The target is a UPF0033 domain-containing protein from Cyanophyceae.

Target sequence: MEARQPDQVLDLCGTPCPLNFIRCRLALETLASGQCLQVDLDPGEPEEMVVPGLRRDGHAVTVERLGPDRVRLLVICSGE

Starting antibody Fv, numbered sequentially along each chain: VH: QVQLVESGGGSVQPGRSLRLSCEASGFTSGFTLEHWVRQPPGKGLEWVSSIESVEGSAAYADSVKGRFTISRDNARNSLYLQMNSLRLEDTAFYYCAKFVFYFGDSPELRDYWGQGTLVTVSS VL: QSVLTQPPSASGTPGQRVTISCSGSSSNGGGLSAYWYQQLPGTAPKLLIYRNNNRPSGVPDRFSGSRSGTSASLAISGLRSEDEADYYCAALELGDAIYLVFGTGTKVTVL

The predicted pose of the binder on its target:
């Protein structure tokens, strides 16, 4: 039972596609392999675009629902 | 191929206004981030302002906040910089630049720069 | 506003290798994802390297880049007289909007 502190945090609730995805990519470019980015998103299109996109980029993505209007991603940087 | 052409530079007295324009030829797809970057004669490059293609959100260097306004006209494929209350330290070459981000399998940045336009502020 | 620090100058003779450092961190606390620009006198900057170590099509392979944490480096192998120029590192920062930060610039002289 360990809580991991993320290495960076982005609150992208209210941020539209594709800007939300671009901001995630730019943040991950500054992280090393194995480091963690926490991202909050609106559910719906933002989640549906960003999660597959980050996985396609090779990152590991875990999704947690925090409520009806907020989804939290924990993204483990692939380092690429 | 995209070309950027700046216009609107010139010599003005402090306190006056100028409007710079940057007209793009050719089409780009994807997310774009457009910039004004200035370079005082004999000095380094300095970011002035950026505008994002999706919401038109803009950012400004502290030295120009409240005096300069960046804007886009998508129909004319043009970027503008309205420069009010000009100061001696605003003297520089002003470049427009366009960064294009791809969403495909190979995330690549393409950037485009104009040739610059000179703004001289002197009494 | 974040600042990327470069040495003000570097020099070499034709055929030598010159390296230019760039140091700074993103405002979000991460490492550096650097872009490198060459600026010949009287011209607009030209992109040499993006995301620390990627070279755009048309840029000679004697230009290379690397990163270690908050430090990036540009290397010019086989130095030529036409490489005499100003060189800038840059990064994209995540503020309320995305914005661009430039390094202080390095003048490369070919002796």
């Amino acid at each position: 039972m360990e809580a991991r502190q993320p290495d960076q945090v982005l609150d992208l609730c209210g941020t539209p596609c594709p800007l939300n995805f671009i901001r995630c990519r730019l943040a991950l470019e500054t992280l090393a392999s194995g480091q963690c980015l926490q991202v909050d998103l609106d559910p719906g299109e933002p989640e549906e675009m960003v999660v597959p996109g980050l996985r396609r980029d090779g990152h590991a993505v875990t999704v947690e629902r925090l409520g009806p209007d907020r989804v939290r991603l924990l993204v483990i940087c692939s380092g690429e | 191929q995209v070309q950027l052409v700046e216009s609107g530079g010139g010599s003005v007295q402090p306190g006056r206004s100028l409007r710079l324009s940057c007209e793009a030829s050719g089409f780009t797809s994807g997310f774009t981030l457009e910039h004004w970057v200035r370079q005082p004669p004999g000095k380094g490059l300095e970011w002035v302002s950026s505008i994002e293609s999706v919401e038109g959100s803009a950012a400004y260097a502290d030295s120009v906040k409240g005096r300069f306004t960046i804007s886009r006209d998508n129909a004319r494929n043009s970027l503008y910089l309205q420069m009010n209350s000009l100061r001696l330290e605003d003297t520089a070459f002003y470049y427009c630049a366009k960064f294009v981000f791809y969403f495909g399998d190979s995330p690549e940045l393409r950037d485009y720069w104009g040739q610059g336009t000179l703004v001289t502020v002197s009494s | 506003q974040s600042v990327l620090t470069q040495p003000p100058s570097a020099s070499g003779t034709p055929g030598q290798r010159v390296t230019i450092s760039c140091s700074g961190s993103s405002s979000n606390g991460g490492g550096l994802s650097a872009y490198w620009y060459q600026q010949l006198p009287g011209t607009a900057p030209k992109l040499l390297i993006y995301r620390n170590n990627n070279r755009p099509s048309g840029v000679p392979d004697r230009f290379s880049g690397s990163r270690s944490g908050t430090s990036a480096s540009l290397a010019i192998s086989g130095l030529r007289s036409e490489d005499e120029a100003d060189y800038y590192c840059a990064a994209l920062e995540l503020g309320d909007a995305i914005y661009l930060v430039f390094g202080t610039g390095t003048k490369v002289t070919v002796l």

None of these binders has been made or assayed, so all structures and binding effects are predictions.

With heavy p.Glu55Ala/heavy p.Pro107Arg/light p.Asn53Ser installed, the antibody is predicted to be a far superior binder, and it replaces the starting design as the reference. In CDR-H2, heavy Glu55 rests on target Pro16, whereas alanine only grazes Pro16 and Leu19. In CDR-H3, heavy Arg107 lies against target Arg25 as the proline does, but has more reach and can donate hydrogen bonds. Light position 53 has no lasting contact, and light Ser33 loses its hydrogen bond to target Glu29. These contacts do not explain so large a gain.

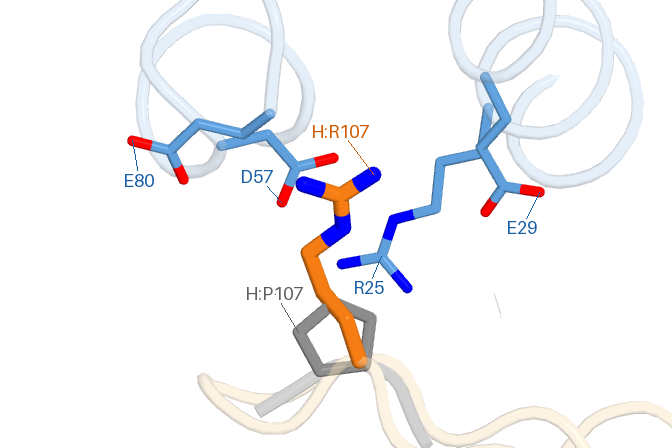
Heavy p.Pro107Arg, with the old side chain in gray, the new in orange, and target Arg25, Glu29, Asp57 and Glu80 in blue. Each close-up shows one of several predicted models, with close polar atoms joined by dashes; a bond that most other predictions lack is treated as absent in the text.

For the heavy p.Ser57Leu/p.Tyr102Asp variant, the computed strength of binding grows, and both substitutions are carried forward. Heavy Leu57 brushes target Leu19, which the serine does not steadily reach, and heavy Val54 now settles against that leucine too. Heavy position 102 keeps its backbone hydrogen bond to target Arg25, while light Leu94 trades packing against target Arg23 for a backbone hydrogen bond. Better cover for Leu19 and a negative charge near Arg25 may both contribute.

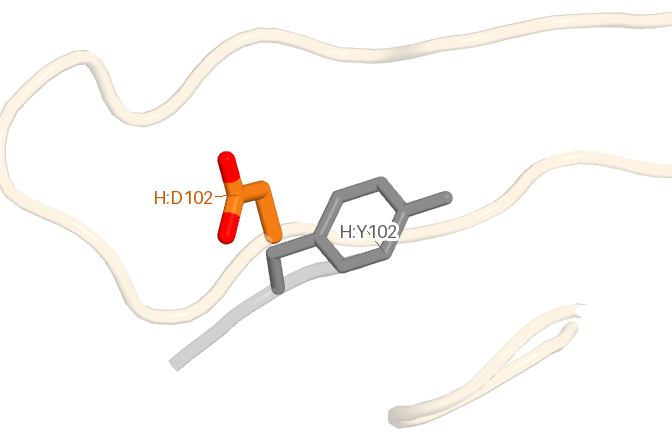
Heavy p.Tyr102Asp, with no target residue near enough to draw.

Put simply, heavy p.Asp102Pro/p.Phe103Tyr is expected to make this binder stick about as tightly as before, so the reference stands. Heavy Pro102 preserves the backbone hydrogen bond to target Arg25. Heavy Tyr103 stays on target Pro18 but gives up the phenylalanine's contact with Ile22 and its backbone bond to Arg25, and heavy Glu52 leaves target Leu19. The contacts do not show what offsets these losses.

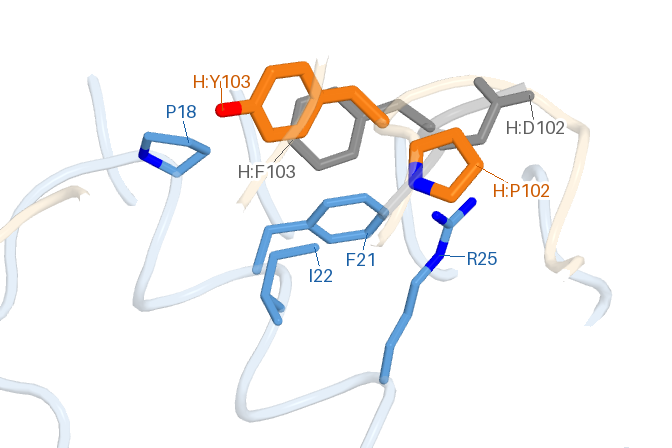
Heavy p.Asp102Pro/p.Phe103Tyr beside target Pro18, Phe21, Ile22 and Arg25.

The heavy p.Gly104Phe/light p.Ser33Lys variant is assessed next, and its modelled binding is on par with that of the reference. Light Lys33 keeps the serine's packing against target Glu29, adds Leu31, and hydrogen-bonds to the backbone of Leu28 and Leu31. Heavy position 104 exchanges a faint contact with target Arg25 for one with Arg56. The pose shifts, taking heavy Phe31 from target Leu19 toward Arg25 and Leu26, and heavy Val54 from Pro16 toward Ile22. Gains and losses appear to cancel, and neither substitution is kept.

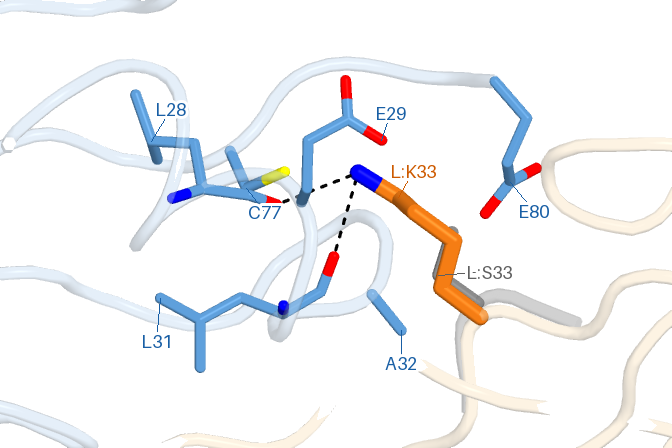
Light p.Ser33Lys near target Leu28, Glu29 and Leu31, with the old binder laid onto the new pose.

The predicted affinity of heavy p.Phe31Met/heavy p.Val54Phe/light p.Ile98Asp, set against the reference, comes out far behind. Heavy Met31 still covers target Leu19 and Ile22, while heavy Phe54 holds Pro18 and Leu19 but loses Pro16. In CDR-L3, light Asp98 swaps the isoleucine's packing on target Leu26 for a salt bridge with Arg23. Light Leu92 also leaves Leu26, and light Leu94 loses target Ala27 and its bond to Arg23. Although heavy Phe101 moves onto Leu26, the new contacts seem a poor exchange for the light chain's hydrophobic grip.

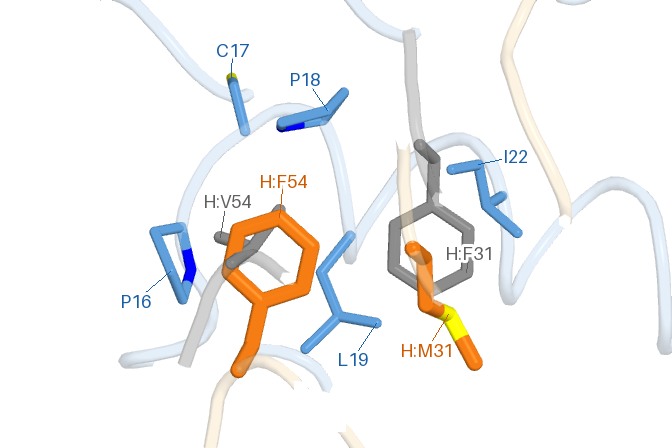
Heavy p.Phe31Met/p.Val54Phe with target Pro16, Pro18, Leu19 and Ile22.

With heavy p.Phe101Met/heavy p.Asp105Glu/light p.Ile98Gln installed, the antibody is modelled as a much inferior binder. Both heavy substitutions firm up marginal contacts, Met101 with target Ile22 and Leu26, and Glu105 with target Arg56. Light Gln98, however, lets go of Leu26, and the backbones of light Leu94 and Gly95 lose their hydrogen bonds to target Arg23. A second large drop with a polar residue at light position 98 suggests that the isoleucine matters, though neither variant isolates it.

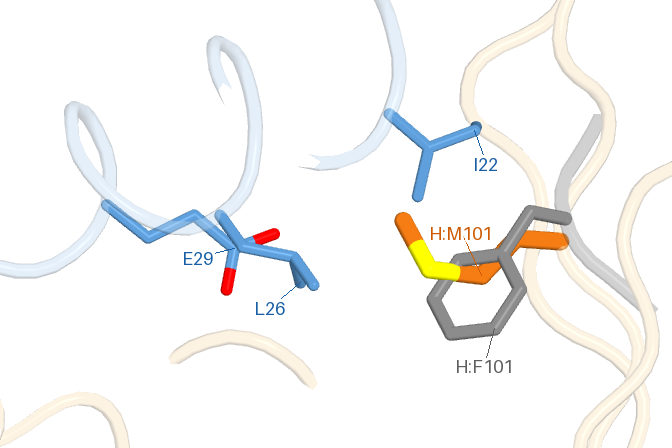
Heavy p.Phe101Met with target Ile22, Leu26 and Glu29.

For the heavy p.Phe103Tyr/p.Arg107Pro variant, the predicted strength of binding shrinks. In the reference, heavy Arg107 lies along target Arg25 and hydrogen-bonds to the backbone of target Glu80, whereas proline manages only a glancing contact with Arg25. Heavy Tyr103 keeps target Pro18 and the backbone bond to Arg25 but loses Ile22. Since the tyrosine is tolerated in an earlier variant, removing the arginine is the likelier cause.

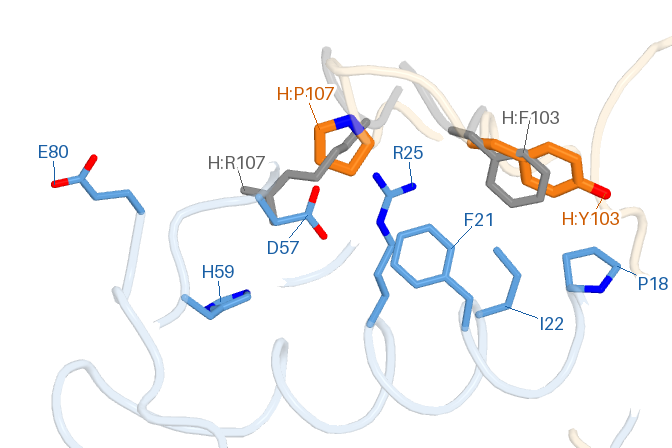
Heavy p.Phe103Tyr/p.Arg107Pro among target Pro18, Phe21, Ile22, Arg25 and Glu80.

In short, heavy p.Asp102Glu/light p.Arg51His is predicted to make this binder stick far less tightly. Heavy Glu102 retains the backbone bond to target Arg25, and light His51, in CDR-L2, still sits against target Glu29. Histidine is shorter than arginine and mostly uncharged, so it may complement that carboxylate poorly. Elsewhere, heavy Glu52 leaves target Leu19, and backbone bonds disappear from heavy Phe103 to target Arg25 and from light Leu94 to target Arg23.

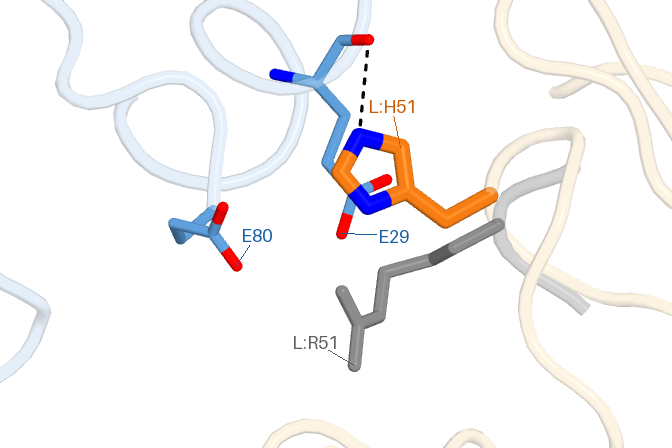
Light p.Arg51His with target Glu29 and Glu80.

Next comes heavy p.Leu57Ile/p.Asp102Tyr/p.Arg107Ser, whose computed binding is weaker than that of the reference. Heavy Ile57 skims target Leu19 just as leucine does, and heavy Tyr102 keeps the backbone bond to target Arg25. The clear difference is at heavy position 107, where the short serine holds neither Arg25 nor the backbone of target Glu80. This again points to the arginine, although losing the charge at heavy position 102 could contribute.

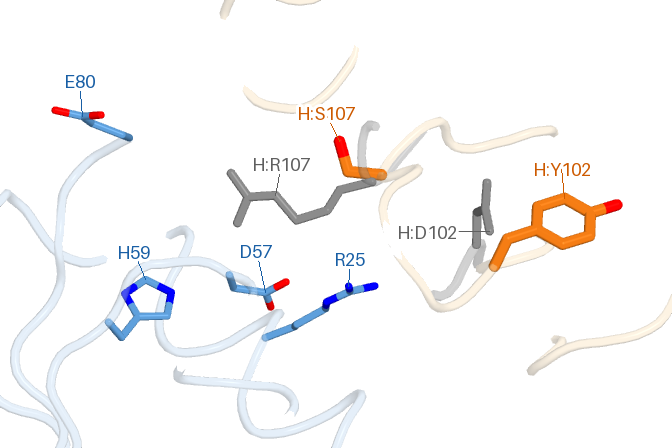
Heavy p.Asp102Tyr/p.Arg107Ser near target Arg25, Asp57, His59 and Glu80.

The expected affinity of heavy p.Asp102Glu/light p.Asn28Tyr/light p.Tyr35Arg comes out even with the reference, which is retained. In CDR-L1, light Tyr28 leans on target Thr30, where asparagine only grazes Gln8, and light Arg35 loses the tyrosine's faint contacts with target Leu26 and Glu29. Light Ser33 regains its bond to Glu29, and heavy Glu102 keeps the backbone bond to target Arg25. Both Glu102 and the loss of the light Leu94 bond to target Arg23 are tolerated here, which implicates light His51 in the earlier large drop.

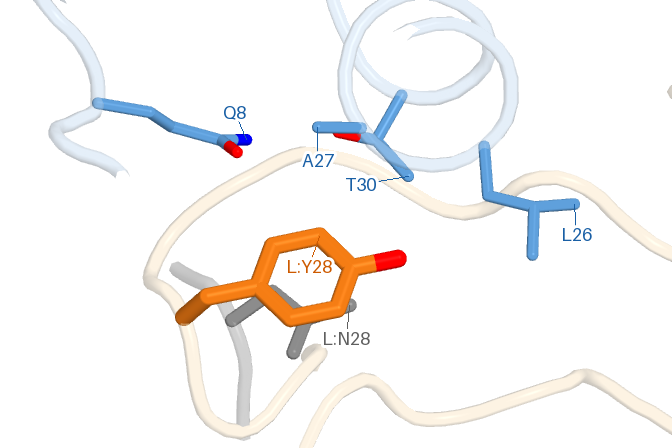
Light p.Asn28Tyr with target Gln8, Leu26, Ala27 and Thr30.

With heavy p.Glu52Lys/heavy p.Phe101Leu/light p.Ala97Arg installed, the antibody is predicted to be a far poorer binder. In the reference, heavy Glu52 rests on target Leu19, heavy Phe101 brushes target Ile22 and Leu26, and light Ala97 just reaches target Arg23. The variant cannot be placed reliably on the target, so its contacts are unknown. Added positive charge facing a helix that bears Arg23 and Arg25 is one possible cause.

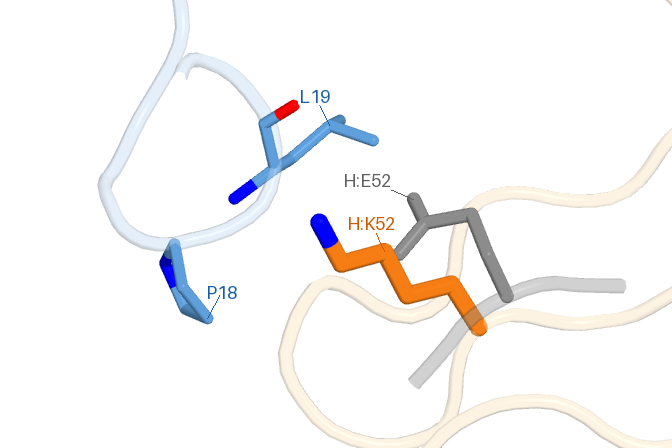
Heavy p.Glu52Lys near target Pro18 and Leu19, with the variant laid onto the earlier design's pose.

For the heavy p.Phe103Ser/light p.Gly31Pro variant, the modelled strength of binding falls. Heavy Ser103 hardly reaches target Pro18 and Ile22, which the phenyl ring covers, and lacks the backbone bond to Arg25. Light Pro31 nestles against target Thr30, Leu31 and Ala32 but forfeits the glycine's main-chain hydrogen bond with Thr30. Gains elsewhere, including a salt bridge from heavy Asp105 to target Arg56, apparently cannot compensate. Either substitution could be responsible.

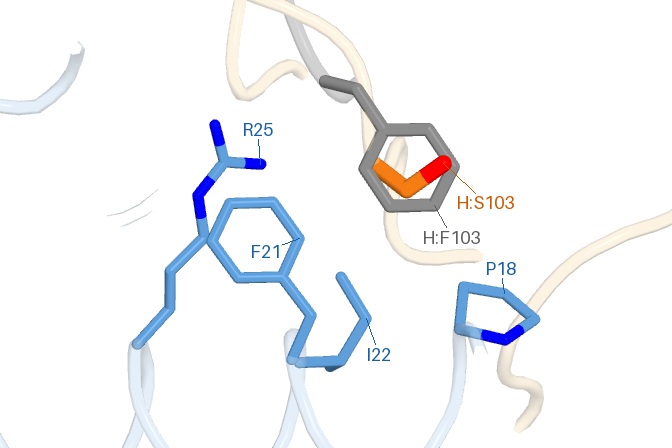
Heavy p.Phe103Ser facing target Pro18, Phe21, Ile22 and Arg25.

Put simply, heavy p.Glu52Asp/p.Phe99Gln/p.Phe103Tyr is expected to make this binder stick more tightly, and the variant becomes the reference. Heavy Tyr103 gives up target Ile22 and the backbone bond to Arg25, and now lies against Phe21 and Met49 as well as Pro18. The shorter heavy Asp52 eases off target Leu19, and heavy position 99 has no stable target contact before or after. Light Ser33 bonds to target Glu29, and light Ile98 gains target Arg23. Earlier Tyr103 variants lack the packing against Phe21 and Met49, so the accompanying substitutions may help seat the ring.

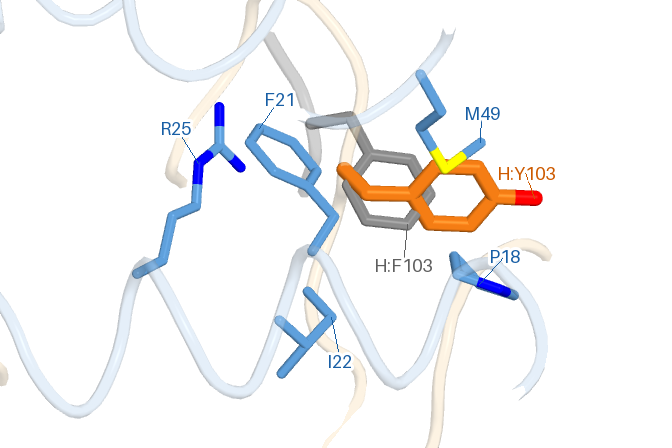
Heavy p.Phe103Tyr with target Pro18, Phe21, Ile22, Arg25 and Met49.

For light p.Gly30Val/p.Asn54Ser, predicted binding is on par with that of the new reference, and the pair is not adopted. Light Val30 rests on target Leu31, replacing the glycine's slight contacts with Gln8 and Thr30, while light position 54 engages the target in neither form. Extra hydrophobic contact at this edge seems to add little.

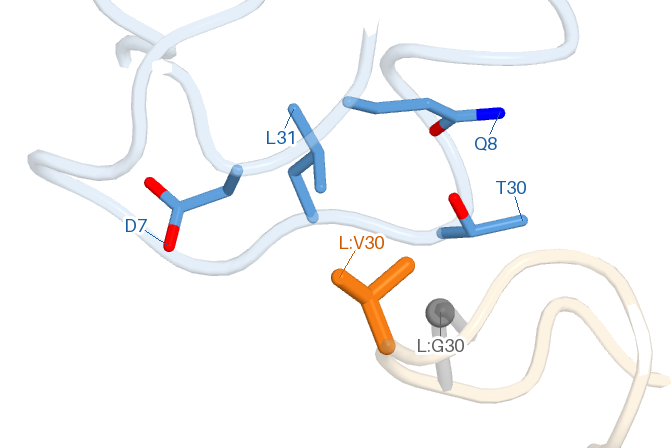
Light p.Gly30Val near target Asp7, Gln8, Thr30 and Leu31.

The computed affinity of heavy p.Tyr103Phe/p.Arg107Ser, set against the reference, comes out behind. Heavy Phe103 keeps target Pro18 and Phe21, loses Met49, and recovers Ile22 and the backbone bond to Arg25. In this reference, heavy Arg107 forms a salt bridge with target Glu29 and lies against Arg25 despite their like charges, and serine does neither. The result fits the other arginine replacements, though the missing tyrosine hydroxyl may share the blame.

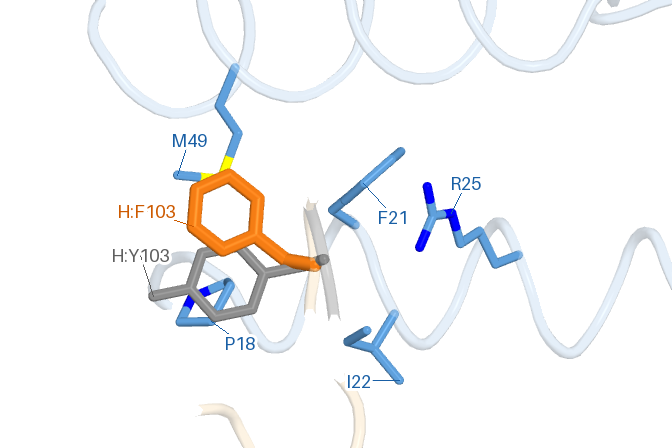
Heavy p.Tyr103Phe with target Pro18, Phe21, Ile22, Arg25 and Met49.

With heavy p.Glu34Met/p.Asp105Gly/p.Arg110Lys installed, the antibody is predicted to be an equivalent binder, and the reference is unchanged. Heavy positions 34 and 110 make no persistent target contact in either form. Heavy Gly105 loses the aspartate's salt bridge with target Arg56 and only skims Arg25 and Arg56. That bridge appears dispensable, perhaps because water competes well for both charges.

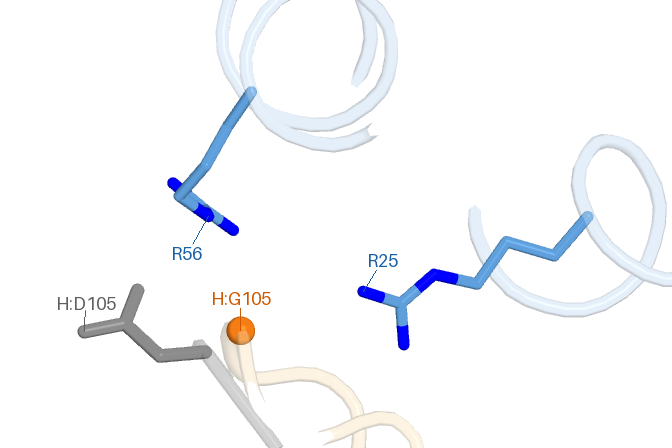
Heavy p.Asp105Gly with target Arg25 and Arg56.

The best design overall carries heavy p.Glu52Asp/p.Glu55Ala/p.Ser57Leu/p.Phe99Gln/p.Tyr102Asp/p.Phe103Tyr/p.Pro107Arg and light p.Asn53Ser. It is predicted to bind far better than the starting design, through a confidently modelled interface.

Its sequence is: VH: QVQLVESGGGSVQPGRSLRLSCEASGFTSGFTLEHWVRQPPGKGLEWVSSIDSVAGLAAYADSVKGRFTISRDNARNSLYLQMNSLRLEDTAFYYCAKQVFDYGDSRELRDYWGQGTLVTVSS VL: QSVLTQPPSASGTPGQRVTISCSGSSSNGGGLSAYWYQQLPGTAPKLLIYRNSNRPSGVPDRFSGSRSGTSASLAISGLRSEDEADYYCAALELGDAIYLVFGTGTKVTVL

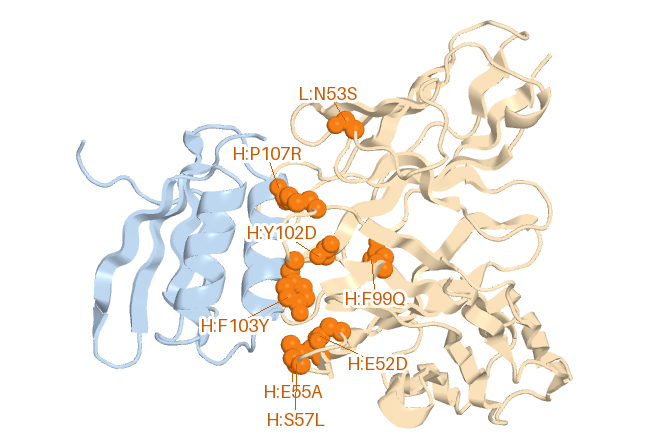
The whole final complex, with the target in pale blue, the binder in pale orange, and side chains that differ from the start as orange spheres.

The predictions favor a binder that covers the target's hydrophobic stretch from Pro16 to Ala27 with nonpolar side chains. Heavy Phe31 and Val54 share target Pro16, Pro18, Leu19 and Ile22, while light Leu92, Leu94 and Ile98 surround target Leu26. Heavy position 103 suits an aromatic ring, with tyrosine reaching target Phe21 and Met49 when heavy Asp52 and Gln99 accompany it.

Around that core, they favor long, positive side chains at heavy 107 and light 51, which join light Ser33 at target Glu29. The binder's backbone supplies further hydrogen bonds, from heavy Asp102 and Gly104 to target Arg25, from light Gly95 and Asp96 to target Arg23, and from light Gly31 to target Thr30, so these loop shapes look worth preserving. Added bulk at light 28 or 30 and the salt bridge to target Arg56 bring no evident benefit.

The predictions argue against polar residues at light 98, histidine at light 51, serine or proline at heavy 107, serine at heavy 103 paired with proline at light 31, and added positive charge at heavy 52 together with light 97. Each warning is an inference, because every variant changes several positions at once.